Editing a nanobody against nuclear transport factor 2B-like

The target was nuclear transport factor 2B-like from Syzygium oleosum.

Target sequence: MEEGNQDLKIAAAKRFLENYYRTFDANGADLASLYREESVMIFEGRKLQGKEAILAELTSLQQCRHQILTIGCQPTPLGSSDLLATVSGNIWLDGKQDARLFAQMFMLVPTPEGSFYVSRSTFLYLVSELRGTFVA

Starting nanobody, numbered sequentially along the chain: QVQLQESGGGLVQAGGSLRLSCAASGNISSILFIGWYRQAPGKEREFVAGILRGRTYYADSVKGRFTISRDNAKNTVYLQMNSLKPEDTAVYYCAALSRDTLEFYWGQGTQVTVSS

Predicted structure:
């Protein structure tokens, strides 16, 4: 495979993730088109199976704001077009002034339109003092 | 996939130290995150310490007292627990996240009891 095509796909994935959090912070329900019935999210160890369950959880988070600090993207095993993305950053919940550090991993599957859908994601708070209030 | 085996738990007096070990086997090259959670009776499981892509992270309640480290040659992660307090009493679980499936794998747990 051409290395240049992989670089363009990685750059597109980073833009997708920047838009993902912008959309999340504006209105989490608008993330619906980015998830499928086969999608799985693990939220602080709790498994959410399918688009409906995932969106119910994401929309239950109110007044949150994400700030991306790092994005890394890499190919998955040979024979797959999927990308593994690792995001770290700050999140503010429910209007609180103190940020919490988070990490989120994504398995991104390219779509024919040149975008992605999220086939798997895992979210972790890295400092968990407030986790019970908003992790559900 | 990934199998985890904890060891090193036990009874210790307040102010004492313990070192927990977590030996990983199976598809260990897929491990993106490995760390420790704990669950005290009647409480929810909580994050203690972890390694994500080479960086270490700690819960505020253990920062400065606990140290997580990794021996890549032995595929083992350690939790050095110093200045132990009765509120550190819990079952400690090793957990790993596979980058291939993004699934968590858990050990059986090891009991840590800190007496006053």

All structures and binding effects described here were computed, and none was measured.

In the starting nanobody, the CDR1 edit p.Phe33Tyr reduced predicted binding. It added a hydroxyl to an aromatic ring. Neither the start nor the mutant could be placed reliably on the target, so no contact explained the decline.

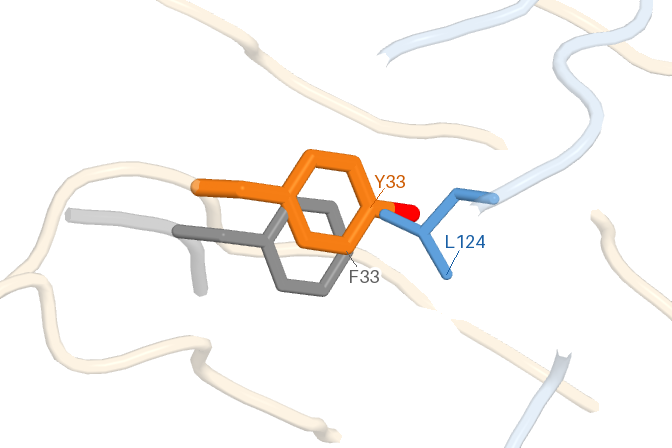
The p.Phe33Tyr edit with target Leu124, showing the old side chain in gray, the new one in orange and the target in blue. The close-ups each come from a single predicted structure, whose polar contacts are dashed; the text goes by what most predictions agree on, which may be fewer bonds.

For p.Asp100Asn + p.Phe104Asn, predicted affinity went down from the start. CDR3 lost a negative charge and an aromatic ring in exchange for neutral amides, and the binding arrangement remained uncertain.

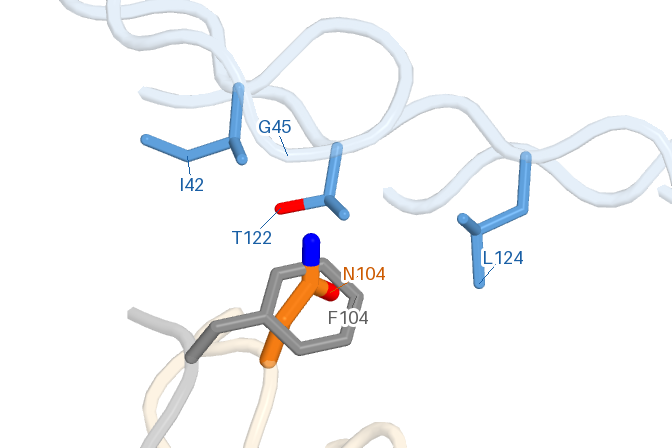
The p.Phe104Asn edit with target Ile42, Gly45, Thr122 and Leu124.

The p.Leu52Val + p.Leu97Tyr + p.Glu103Asp mutant looked like a step backward in the predictions. It shortened a hydrophobic side chain in CDR2, while CDR3 received a bulky ring and a shorter acid. There were again no dependable contacts to interpret.

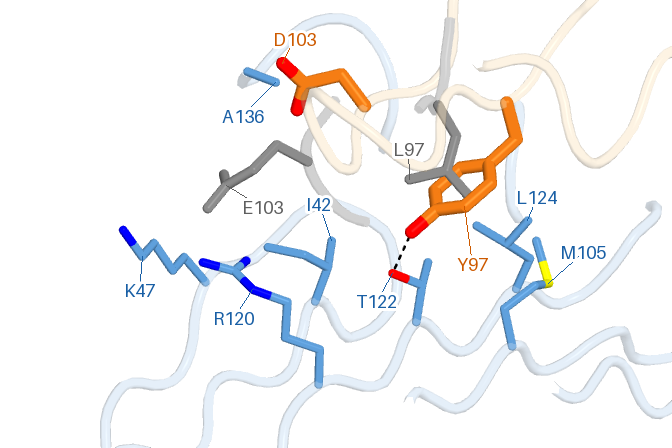
The p.Leu97Tyr + p.Glu103Asp edits with target Ile42, Lys47, Met105 and Arg120.

Set against the start, p.Phe33Tyr + p.Leu52Tyr + p.Phe104Val was a weaker predicted binder. Placing tyrosines in CDR1 and CDR2 while trimming CDR3 did not yield a well-defined complex.

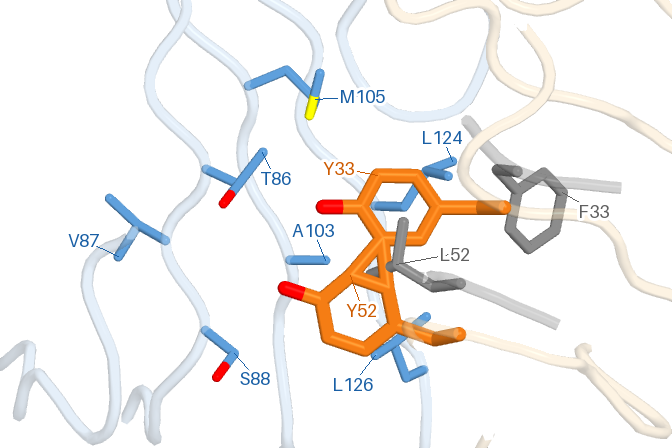
The p.Phe33Tyr + p.Leu52Tyr edits with target Thr86, Ser88, Met105 and Leu124.

The combination p.Arg53Leu + p.Tyr58Ala + p.Asp100Glu decreased computed affinity. It removed a charge and a ring from CDR2 and lengthened an acid in CDR3, leaving the pose unresolved. The start remained the best design so far.

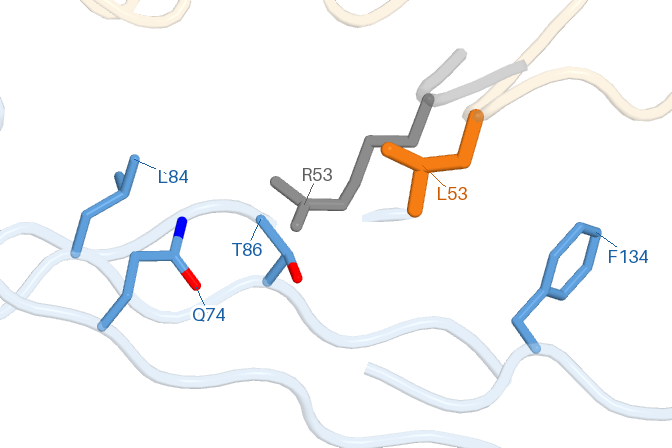
The p.Arg53Leu edit with target Gln74, Leu84, Thr86 and Phe134.

In the same nanobody, p.Leu32Pro + p.Leu97Thr greatly boosted predicted binding. A credible pose now emerged, with binder Pro32 in CDR1 resting against target Leu84 and Met105, and binder Thr97 in CDR3 meeting the same methionine. Proline restricts the backbone and threonine is smaller than leucine, so the pair may have helped the loops settle onto these hydrophobic strand residues. Neither edit was tested alone, and both were carried forward.

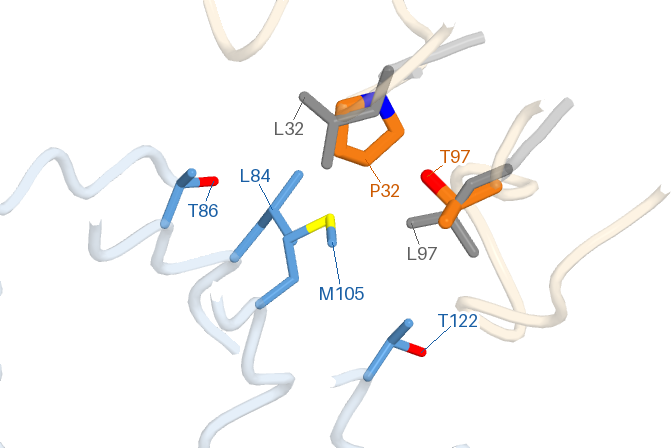
The p.Leu32Pro + p.Leu97Thr edits with target Leu84, Thr86, Met105 and Thr122.

With p.Phe33Leu + p.Thr97Trp + p.Asp100Ser, predicted affinity fell far below that of the best design so far. Binder Phe33 had lain against target Met105 and Leu124, and binder Thr97 against that methionine, while binder Asp100 had only grazed target Met107 and Arg120. The mutant could no longer be positioned with confidence. Crowding by tryptophan or loss of the phenylalanine ring could have been responsible.

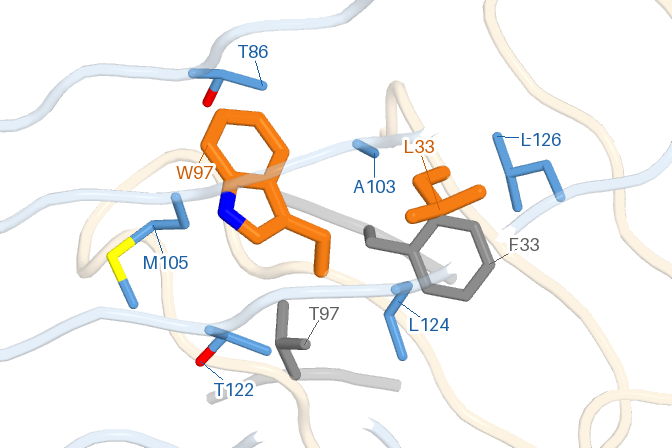
The p.Phe33Leu + p.Thr97Trp edits with target Met105, Thr122 and Leu124.

The p.Phe104Ser mutant looked like an improvement in predicted binding and was kept. Binder Phe104 had leaned on target Leu124, whereas serine found no lasting partner. Elsewhere in CDR3, however, Leu102 gained packing against target Thr122, and Glu103 against target Ile42. Removing the ring may have let neighboring residues fit better, showing how giving up a contact can benefit the rest of a loop.

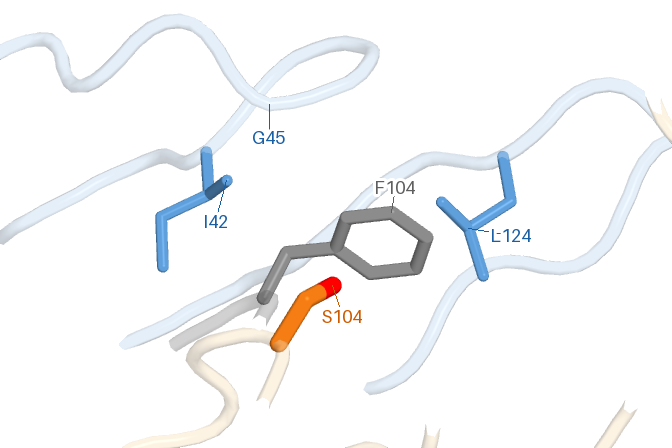
The p.Phe104Ser edit with target Ile42, Gly45 and Leu124.

Compared with that design, p.Arg53Gly + p.Glu103Asp + p.Ser104Leu was a stronger predicted binder. Binder Arg53 had packed against target Gly72 and Thr86, while glycine merely brushed the latter. Binder Asp103 retained the salt bridge to target Arg120 but gave up glutamate's bridge to target Lys47 and its contact with target Ile42. Binder Leu104 restored hydrophobic contact with target Leu124 without the bulk of a ring.

Binder Leu52, Tyr57 and Thr101 also gained packing against target Met105, Ser88 and Arg120, respectively, although binder Leu102 stopped packing against target Thr122. This suggested a broad adjustment of the loops that could not be credited to any one edit. All three were carried forward.

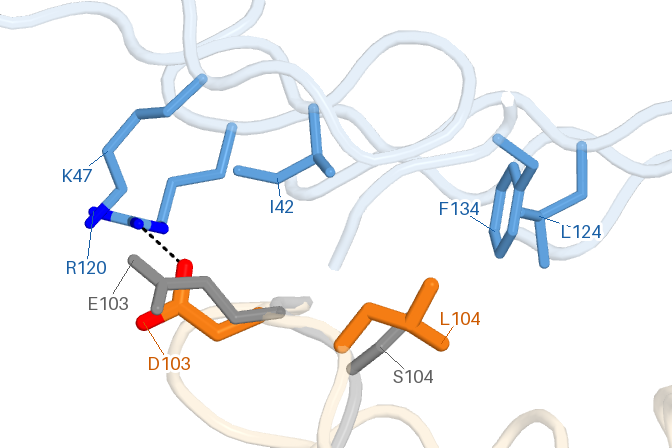
The p.Glu103Asp + p.Ser104Leu edits with target Ile42, Lys47, Arg120 and Leu124.

In this binder, p.Leu102Ser sharply reduced predicted binding. The leucine had nestled against target Met105, Phe106 and Arg120, with a backbone hydrogen bond to target Thr122. Serine kept only the bond and the methionine contact. The pose shifted as well, drawing binder Pro32 and Leu52 off target Met105, and binder Leu52 off target Ser88. Since the backbone bond survived this single edit, the hydrophobic side chain appeared to be what anchored the wider interface.

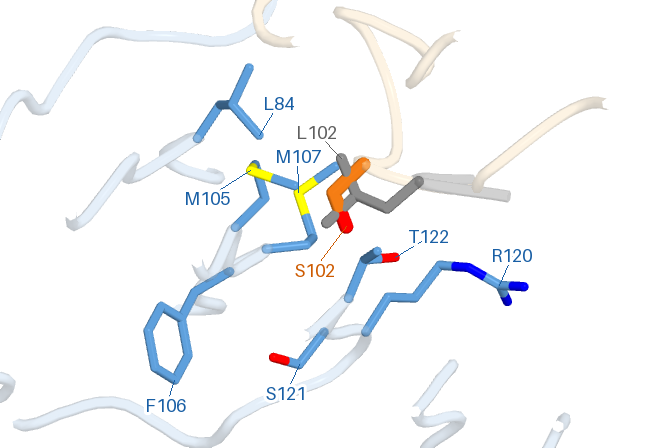
The p.Leu102Ser edit with target Met105, Phe106, Arg120 and Thr122.

For p.Leu102Phe + p.Asp103Ser, computed affinity dropped steeply from the best design so far. The edits replaced the binder's well-packed leucine with a larger, rigid ring and removed the acid that had paired with target Arg120. No trustworthy pose remained, so a poor fit could not be distinguished from the cost of losing the charge.

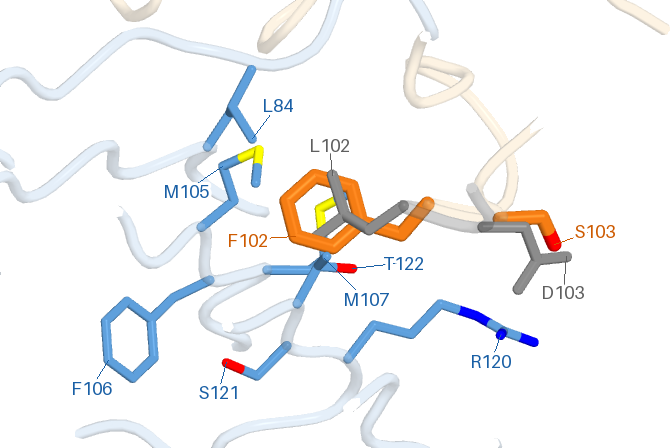
The p.Leu102Phe + p.Asp103Ser edits with target Met105, Phe106, Arg120 and Thr122.

The p.Phe33Trp + p.Leu52Thr + p.Tyr57Ile mutant looked like a large step backward in the predictions. Binder Trp33 kept phenylalanine's partners and also reached target Ala103 and Leu126, but CDR2 lost ground. Its Leu52 had covered target Thr86, Ser88, Ala103 and Met105, whereas threonine only skimmed the first two. Its Tyr57 had hydrogen-bonded to target Ser88 and lain against that serine and target Leu101 and Leu126, whereas isoleucine retained only the last. Binder Thr97 also left target Met105. The larger ring apparently failed to compensate for these losses and may have contributed to them.

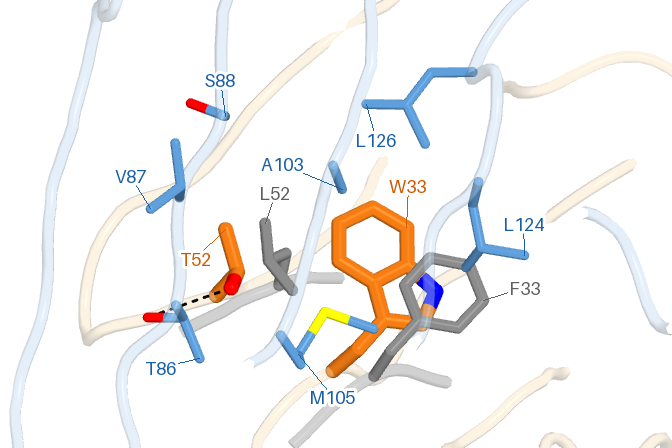
The p.Phe33Trp + p.Leu52Thr edits with target Thr86, Ser88, Ala103, Met105, Leu124 and Leu126.

Set against the best design so far, p.Pro32Thr + p.Asp100Tyr + p.Leu102Tyr was a far weaker predicted binder. It replaced two binder residues that had rested on target Met105, Pro32 and Leu102, and put a ring in place of the lightly engaged Asp100. Altered loop shape or crowding was plausible, but the modelled complex was too uncertain to show either.

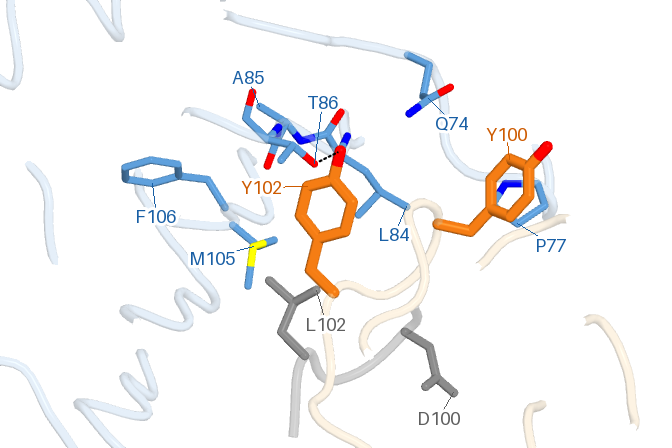
The p.Asp100Tyr + p.Leu102Tyr edits with target Gln74, Pro77, Leu84, Met105 and Phe106.

The combination p.Phe33Arg + p.Arg55Lys + p.Tyr57Gln greatly decreased expected affinity. It put a charge where binder Phe33 had met the nonpolar target Met105 and Leu124. It also removed the binder tyrosine that had spanned target Ser88, Leu101 and Leu126, and exchanged the arginine beside target Thr70 for another basic residue. Burying an unpaired charge is costly, but with three edits and no reliable pose, that was only one possible cause.

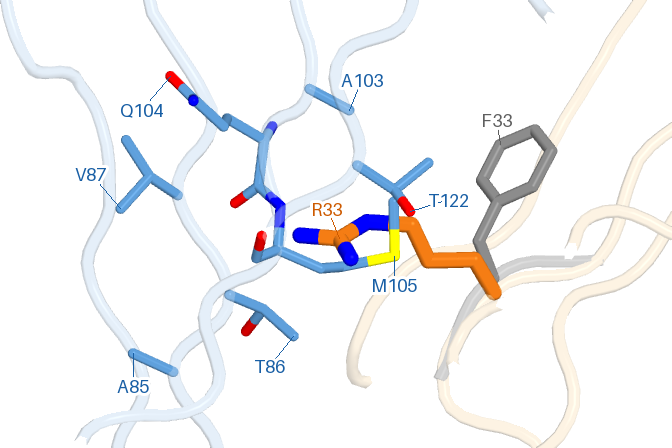
The p.Phe33Arg edit, with the mutant laid onto the earlier design's pose, near target Thr86, Ala103, Met105 and Thr122.

In the best design so far, p.Ala59Val + p.Thr101Ser + p.Leu102Phe strongly reduced predicted binding. Binder Val59 lost alanine's faint touch on target Ser128, and binder Ser101 kept the backbone hydrogen bond to target Arg120 without threonine's packing. Binder Phe102 lost target Phe106 but kept leucine's other contacts and added packing against target Leu84, Ser121 and Thr122.

Meanwhile, binder Asp103 lost its salt bridge to target Arg120, binder Arg99 its hydrogen bond to the backbone of target Pro75, and binder Tyr57 its contact with target Leu101. The ring may have found room at the expense of these interactions, although its effect was not isolated.

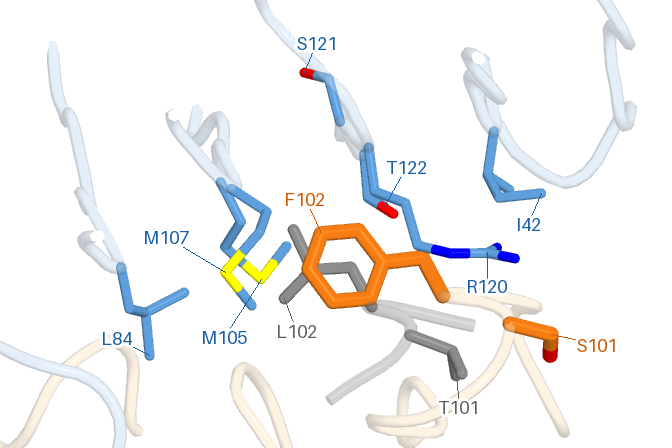
The p.Thr101Ser + p.Leu102Phe edits with target Leu84, Met105, Arg120, Ser121 and Thr122.

With p.Arg55Thr + p.Arg99Asn + p.Asp100Gln, predicted affinity stayed about level, and the edits were not kept. Binder Thr55 lost arginine's contact with target Thr70. Binder Arg99 had lain along target Gln74, Pro77 and Leu84 while bonding to target Pro75, but the shorter asparagine reached only Pro77. In exchange, binder Gln100 left the fringe of target Met107 and Arg120 to meet target Leu78, and binder Leu102 gained target Met107. Either the gains offset the losses, or these arginines had contributed little.

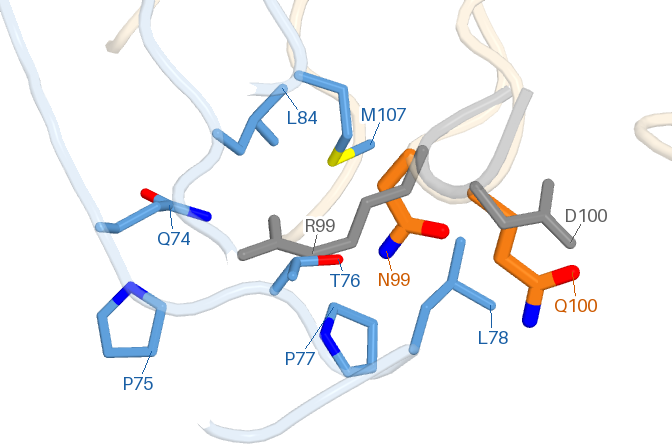
The p.Arg99Asn + p.Asp100Gln edits with target Gln74, Pro75, Pro77, Leu78 and Leu84.

The best design overall differed from the start by p.Leu32Pro + p.Arg53Gly + p.Leu97Thr + p.Glu103Asp + p.Phe104Leu. It had far better predicted binding and a confidently modelled interface.

Final sequence: QVQLQESGGGLVQAGGSLRLSCAASGNISSIPFIGWYRQAPGKEREFVAGILGGRTYYADSVKGRFTISRDNAKNTVYLQMNSLKPEDTAVYYCAATSRDTLDLYWGQGTQVTVSS

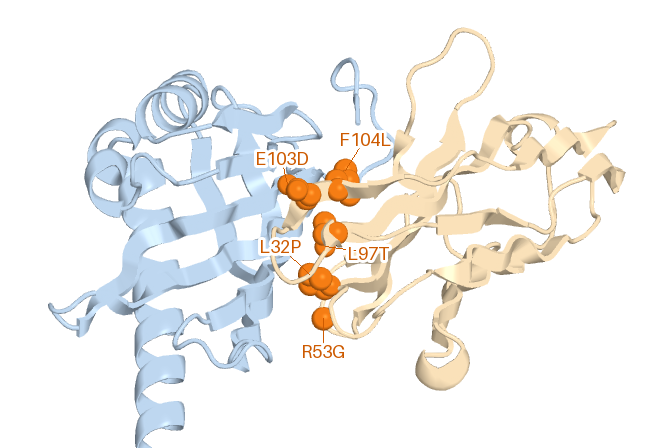
The whole final complex, with the target in pale blue, the binder in pale orange and side chains that differ from the start as orange spheres.

The predictions favored a binder that covered the target's hydrophobic strand surface around Met105 with all three CDRs. Binder Pro32, Phe33, Leu52, Thr97 and Leu102 converged there. The clearest preference was for leucine at 102, with the compact proline and threonine at 32 and 97 supported as a pair. Combined edits also pointed toward keeping phenylalanine at 33, leucine at 52 and, at 57, a tyrosine able both to pack and to hydrogen-bond with target Ser88.

Around this center, the favored design met target Arg120 with a threonine at 101 and an acid at 103, and target Leu124 with a leucine at 104, a position where even serine had outperformed phenylalanine. Its framework Phe47 rested on target Leu126 and Val127, and its Glu46 on target Ser128, while its arginines at 55 and 99 seemed replaceable. The predictions argued most directly against a small polar residue at binder position 102. On the less certain evidence of combined edits, they also disfavored aromatic rings at 97 or 102, a positive charge at 33 and loss of the acid at 103.